The target, XoxI from Streptomyces: MATTTASLDLPQDPDRVWQLIGGFGSLPDWLPYIPESELSEGGRVRRLTNQDGSVIIERLQAFDHDARSYSYAIEQAPFPVTGYLSTLRVHAVPGSPHASRVEWSGTFTPAGVGDAEAEDLFHGIYTDGLAALEKTMGA

The starting binder, a nanobody: QLQLVESGGGLVQAGGSLRLSCTASGSAHALGWFRQGPGKEREFVASIITITGITYYVDSVKGRFTISRDNAKNTLYLQMNSLKSEDTAVYYCAAGYPYFNPDSGHWGKGTRVTVSS

Predicted starting complex, target first:
């Protein structure tokens, strides 16, 4: 079992950030390198088409609007892990009502690679995504 | 900062072959080739996942192009066979995790390939 987390502080209130990133189908709205996200099964499954033409299929596991979080698992992806569970969450910043901390985390079992290699892969995915979010929000 | 330097571009007749090289100054989880033809957007050509060796190709180059790398030299290759006029483009080397993010990603300056009929 390996885990990794990336986070980003933003100068926008949590509801504004959540409005952009809280929809399970919204990745193309803030991740320009994921041009398509097609929902199926009532919005519980997203099919991501990447720039290299590869397809990632992910299933929503939990959604909590009040906590501004959702979690998802991988059904199909070319990653060297099993048991992948990721959480995207928008935190309020105490004392700063116009600021947010966005956290993107994952837990997984490495397959054919070591813990550090798997952690570096997903940490890179999360930090790249958060950098794209920052640019999209205009911060 | 990871730097990527492409070489090996040139003018070649249709049906011919060319091998592109890309030397990287560090490591990445994925390496790949993109291309931009005249008046077109940059499009994916091929990629390789560095840890697993798994490769991906756009359909139009399958069976003609082969991506590979030399781990010891930290060098990525694209062998291009049976070249067609529509393969004419500037070819870019890219690094990713494994997404090739244009804003945070690492891209070379490109090498030009011209396929004449």
């Amino acid at each position: 079992m390996a885990t990794t987390t990336a986070s980003l502080d933003l100068p926008q209130d949590p509801d504004r950030v959540w409005q952009l990133i809280g929809g399970f189908g919204s990745l193309p709205d803030w991740l320009p390198y994921i041009p398509e996200s097609e929902l199926s099964e009532g919005g519980r499954v997203r099919r991501l088409t990447n720039q290299d033409g590869s397809v990632i299929i992910e299933r929503l596991q939990a959604f909590d609007h009040d906590a501004r979080s959702y979690s998802y698992a991988i059904e199909q992806a070319p990653f060297p892990v099993t048991g992948y569970l990721s959480t995207l969450r928008v935190h309020a910043v105490p004392g700063s009502p116009h600021a947010s901390r966005v956290e993107w985390s994952g837990t997984f079992t490495p397959a054919g690679v070591g813990d550090a290699e798997a952690e570096d892969l997903f940490h890179g995915i999360y930090t790249d995504g958060l950098a794209a979010l920052e640019k999209t929000m205009g911060a | 900062q990871l730097q990527l330097v492409e070489s090996g571009g040139g003018l070649v007749q249709a049906g011919g072959s060319l091998r592109l090289s890309c030397t990287a100054s560090g490591s990445a989880h994925a390496l790949g080739w993109f291309r931009q033809g005249p008046g077109k957007e940059r499009e994916f050509v091929a990629s390789i996942i560095t840890i697993t060796g798994i490769t991906y190709y756009v359909d139009s180059v399958k069976g003609r192009f082969t991506i590979s790398r030399d781990n010891a030299k930290n060098t990525l290759y694209l062998q291009m066979n049976s070249l067609k006029s529509e393969d004419t483009a500037v070819y870019y080397c890219a690094a990713g995790y494994p997404y090739f993010n244009p804003d945070s990603g690492h891209w070379g300056k490109g090498t030009r390939v011209t396929v004449s009929s």

The site on XoxI combines loops carrying Y33, Q51, D52 and P78 to P80, strands carrying L48, N50, I56 and E58, and helical residues including L121, I125 and D128. It mixes hydrophobic surface with polar and acidic groups. Numbering runs sequentially along each chain, and CDR1 to CDR3 are the nanobody's binding loops. Every structure and outcome here is computed, with no experiment behind it.

## Design 1

Q: Does F100->L + N101->G improve predicted binding over the start?

A: No, predicted binding declines. The binder's CDR3 trades an aromatic ring for a smaller aliphatic group and loses the neighbouring amide. Neither this design nor the start can be placed reliably on XoxI, so contacts cannot explain the decline.

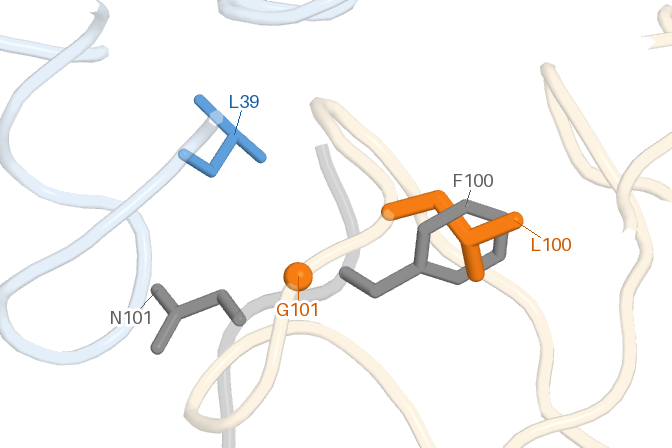
F100->L + N101->G near target L39, with the old binder laid onto the new pose, old side chains gray, new ones orange and target residues blue. Only one of the repeated predictions is pictured each time, with dashes for its possible hydrogen bonds; the text goes by what most predictions agree on, which may be fewer bonds.

## Design 2

Q: Tighter or looser binding after Y99->F + N101->G?

A: Looser than the start, by prediction. CDR3 keeps a ring at 99 but loses its hydroxyl, while glycine allows more backbone freedom at 101. The pose remains uncertain, as does the cause.

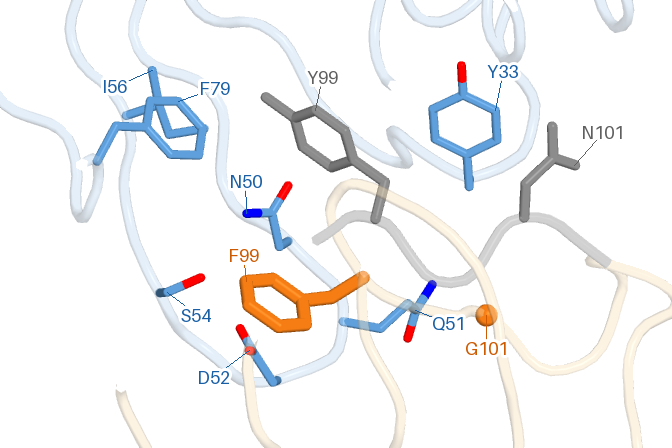
Y99->F + N101->G with target residues including Y33, N50, I56 and F79.

## Design 3

Q: Does predicted binding rise after Y99->Q + S104->K?

A: No, it is predicted to fall below the start's. A flexible amide replaces a CDR3 ring, and a small hydroxyl side chain becomes long and positive. There is no dependable pose to interpret.

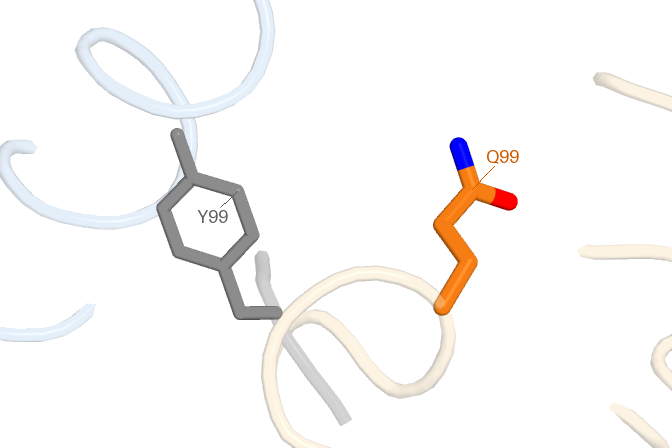
Y99->Q, with the old binder laid onto the new pose and no target residue close enough to draw.

## Design 4

Q: If the start acquires Y56->W + D103->W, which way does binding move?

A: Downward, the prediction says. Bulky indoles arrive at the edge of CDR2 and in CDR3, the latter removing a negative charge. Their partners are unknown because the binder still has no settled placement.

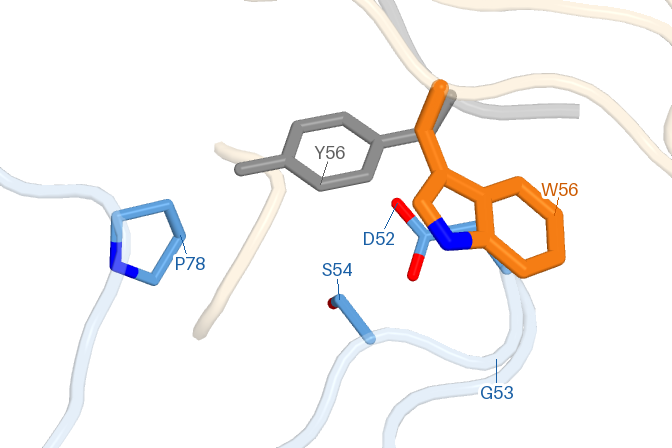
Y56->W with target D52, G53, S54 and P78.

## Design 5

Q: Is the Y97->W + S104->N variant a stronger binder than the start?

A: No, it is predicted to be about equivalent. Contacts can now be read in CDR3: W97 rests against the target's helical L121, G124 and I125, and N104 grazes target D128. This brings no clear advantage, and the start remains the best design so far.

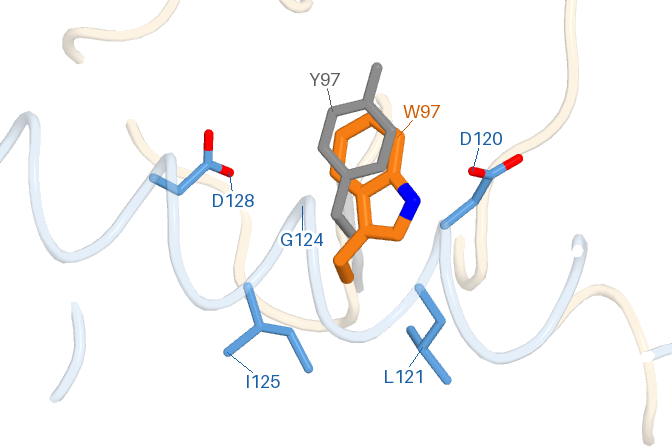
Y97->W with target D120, L121, G124, I125 and D128.

## Design 6

Q: Should I prioritize T52->V + Y97->N when choosing which binders to make?

A: Yes, predicted binding rises greatly. Unlike the start, this design has a defined pose. In CDR2, valine replaces threonine's hydroxyl with a methyl and meets the nonpolar ring of target P80. In CDR3, N97 lies against target G124 and D128, hydrogen bonding to D128 and to the backbone of G124.

Glycine leaves a helix backbone accessible, which may suit a short amide, although neither mutation can be credited alone. Both carry forward into the best design so far.

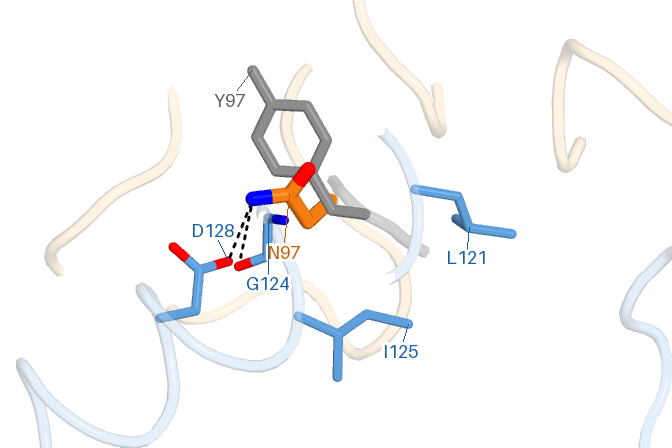
Y97->N with target L121, G124, I125 and D128.

## Design 7

Q: Compared with design 6, does F100->M + S104->Q improve binding?

A: No, modelled binding declines. Binder F100 only brushes target Y33 and Q51 beforehand, while S104 hydrogen bonds to target D128. Neither longer, flexible replacement keeps a lasting contact, and the binder sits differently. Losing the serine's bond may contribute.

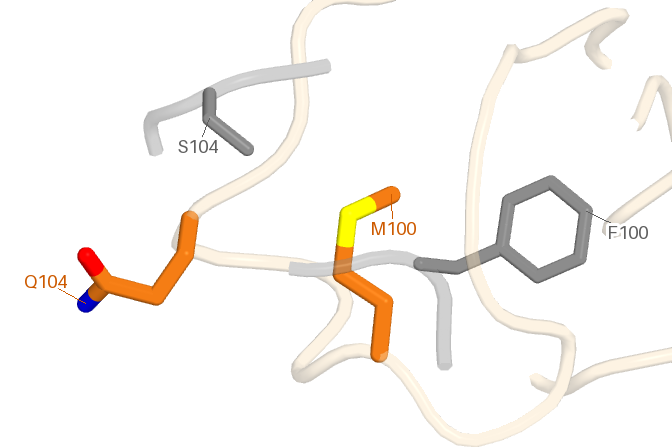
F100->M + S104->Q, with the old binder laid onto the new pose and no target residue near enough to draw.

## Design 8

Q: Tighter or looser than design 6 after H29->N + S104->P?

A: Much looser, as computed. In CDR1, H29 lies against target D120 and L121, whereas N29 meets G124 and hydrogen bonds to D128. Binder P104 has no hydroxyl to keep serine's bond to D128 and makes no steady contact.

Elsewhere, binder I51 leaves target P80 and gains D120, I49 leaves target P78, and N97 loses its bond to the G124 backbone. This wider disruption may explain the drop, but the two mutations' shares are unresolved.

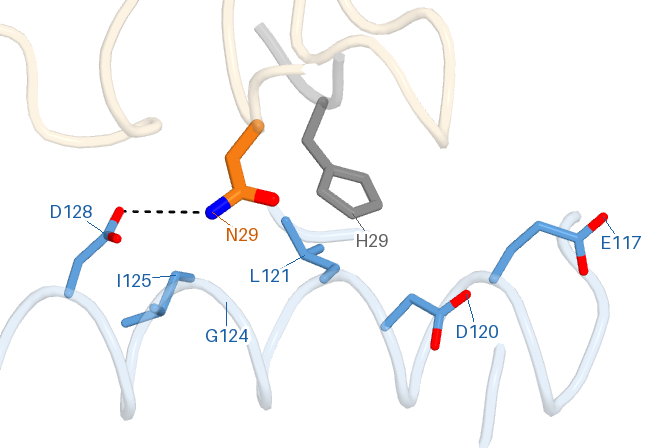
H29->N with target residues including D120, L121, G124 and D128.

## Design 9

Q: Does binding rise when design 6 takes I54->W + P98->L?

A: No, predicted binding falls. In CDR3, L98 keeps proline's contacts with target F79 and L121, adding I125 and a backbone hydrogen bond to N50. In CDR2, W54 meets target F79 and P80 in place of P78.

However, binder I49, I51 and Y56 lose their respective contacts with target P78, P80 and S54. The larger side chains may gain surface at their neighbours' expense.

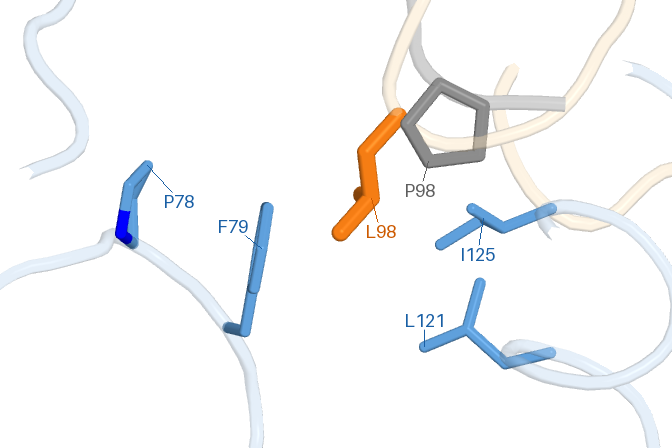
P98->L with target P78, F79, L121 and I125.

## Design 10

Q: Suppose the best design so far acquires N97->P + S104->G. Where does binding go?

A: Sharply downward, by prediction. Binder N97 and S104 both hydrogen bond to target D128, and N97 also bonds to the G124 backbone. Neither replacement has a side-chain donor, which plausibly explains why a reliable pose disappears. Altered CDR3 shape could also matter.

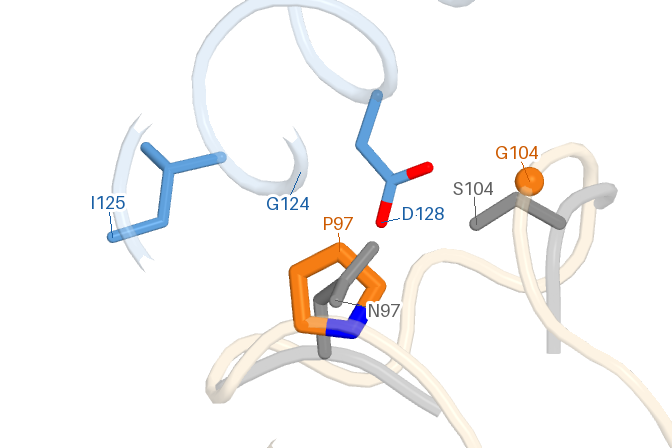
N97->P + S104->G with target G124, I125 and D128.

## Design 11

Q: Is the Y99->W + D103->F variant stronger than design 6?

A: No, it is predicted to be weaker. Binder W99 retains much of tyrosine's packing and its backbone bond to target Q51, reaching L48 but giving up F79 and I125. Binder F103 touches target P32 and cannot form aspartate's salt bridge to K135.

CDR2 rearranges too: I49, I51 and I54 lose their packing against target P78 and P80. New contacts, from binder V52 to V113 and from Y56 to the P78 backbone, apparently do not compensate.

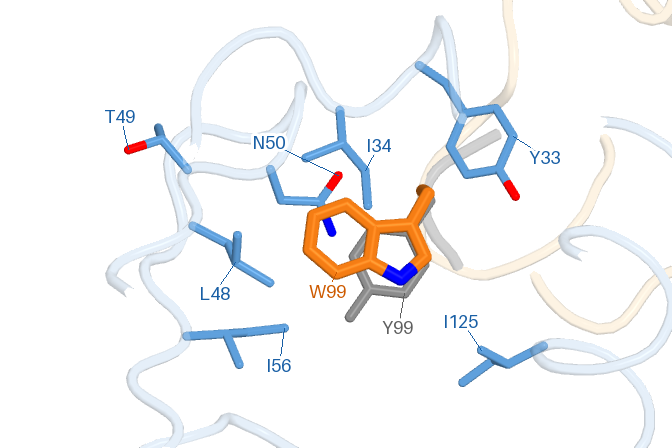
Y99->W with target residues including Y33, I34, L48, N50 and I56.

## Design 12

Q: Should I prioritize I51->M + N101->V over design 6?

A: No, expected binding falls steeply. Beforehand, binder I51 sits against target P80 and V113, while N101 touches target Y33 and D128 and bonds to the latter's backbone. The variant cannot be placed reliably. Flexible methionine may fit less snugly, or branched valine may constrain CDR3, but the pair leaves this open.

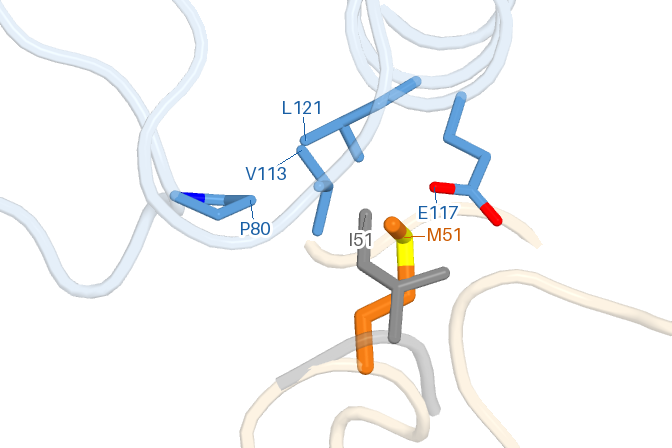
I51->M with target P80, V113, E117 and L121.

## Design 13

Q: Against the best design so far, does H29->N + N101->G improve binding?

A: Yes, predicted binding improves greatly. Binder N29 keeps histidine's contact with target L121 but not D120. G101 gives up asparagine's contacts with target Y33 and D128 and only skims N50.

The gain seems to come from a shifted pose. Binder S47 now meets target D52, the P98 backbone bonds to N50, and Y99 reaches L48 while leaving Y33. Binder F100, previously peripheral, nestles among target L31, Y33, I34 and I125, although N97 lets go of G124.

Glycine may let CDR3 settle differently, yet both mutations also occur in weaker designs (1, 2 and 8), so their value appears to depend on context. Both carry forward.

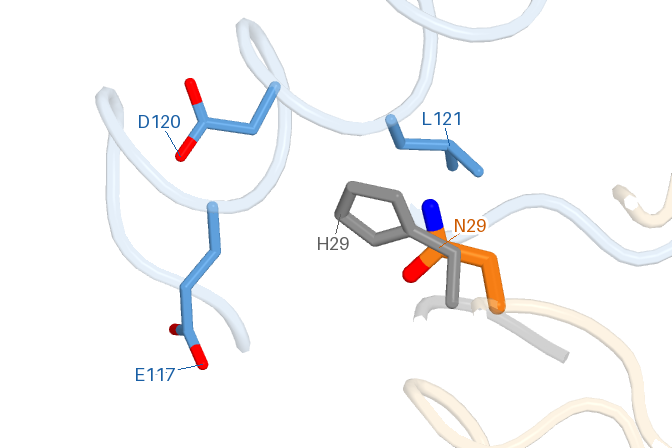
H29->N with target E117, D120 and L121.

## Design 14

Q: Tighter or looser than design 13 after V52->T + I54->V?

A: Looser, as modelled. Binder T52 still touches target P80 but brings a hydroxyl to that nonpolar contact. V54, one carbon shorter than isoleucine, no longer holds target P78. Either could weaken CDR2's hydrophobic fit.

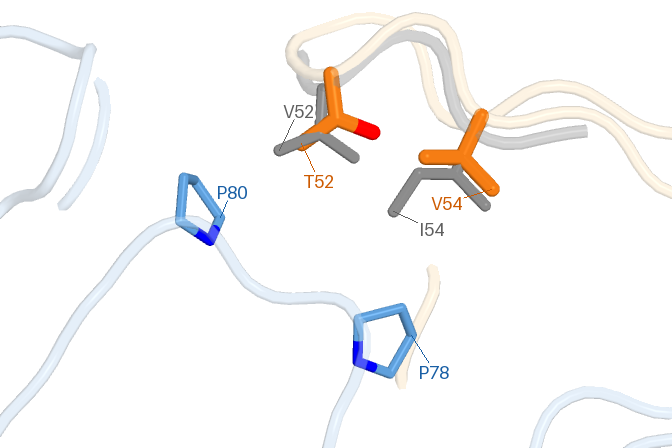
V52->T + I54->V with target P78 and P80.

## Design 15

Q: Does binding rise when design 13 takes Y99->W + F100->Y?

A: No, predicted binding falls a long way, and the pose becomes uncertain. Binder Y99 fits among target I34, L48, I56, F79 and I125 and hydrogen bonds to E58, while F100 occupies an adjacent, largely hydrophobic patch. A larger ring at 99 or an added hydroxyl at 100 may not fit these surroundings.

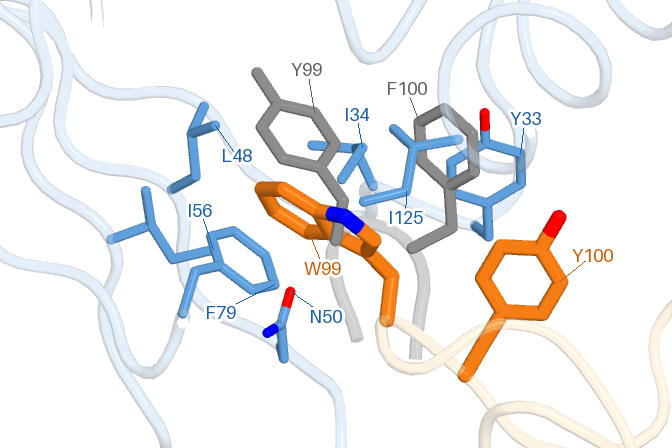
Y99->W + F100->Y with target residues including Y33, I34, L48, F79 and I125.

## Design 16

Q: If design 13 acquires F100->H + D103->P, which way does binding move?

A: Far downward, according to the prediction. Histidine is smaller and more polar than the well-packed binder F100. Proline replaces D103, which touches target Q51, and restricts the loop's backbone. Either change could be responsible, and no trustworthy pose remains to distinguish them.

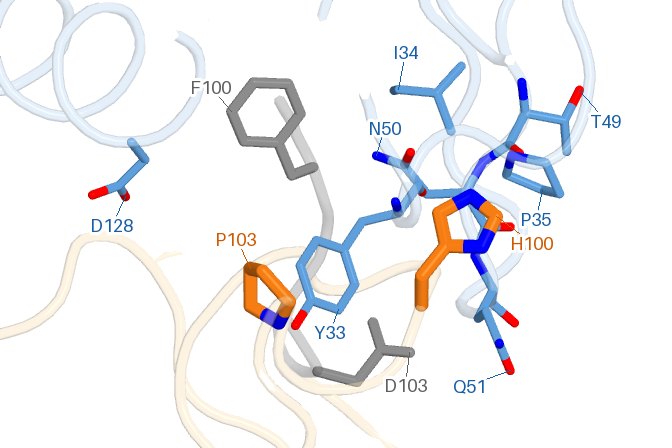
F100->H + D103->P laid onto the earlier design's pose, with target residues including Y33, I34, Q51 and D128.

## What XoxI wants from a binder

The best overall is design 13, carrying H29->N + T52->V + Y97->N + N101->G, with a confidently modelled interface and far better predicted binding than the start.

Its sequence: QLQLVESGGGLVQAGGSLRLSCTASGSANALGWFRQGPGKEREFVASIITIVGITYYVDSVKGRFTISRDNAKNTLYLQMNSLKSEDTAVYYCAAGNPYFGPDSGHWGKGTRVTVSS

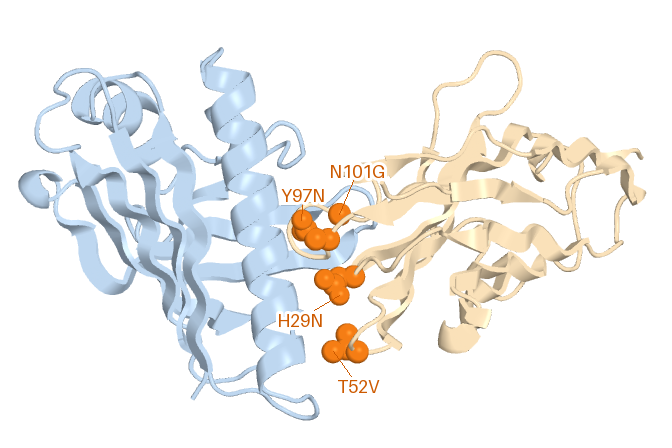
The whole final complex, with the target pale blue, the binder pale orange and side chains that differ from the start as orange spheres.

The predictions favor a CDR3 built around tyrosine at 99 and phenylalanine at 100, both packing against target I34 and I125, with the tyrosine also bonding to E58. The backbones of binder P98 and Y99 bond to target N50, and a short amide at 97 serves D128. Glycine at 101 is favored together with asparagine at 29.

In and around CDR2, they favor branched hydrophobic side chains, I49, I51, V52 and I54, over target P78 and P80. Binder F44, S47 and Y56 support the interface around target D52.

Designs with added bulk at 54, 98 or 99, a replacement for F100, or a new proline at 97, 103 or 104 are all predicted to bind less well. Because the mutations come in pairs, these are cautions about combinations rather than verdicts on single residues.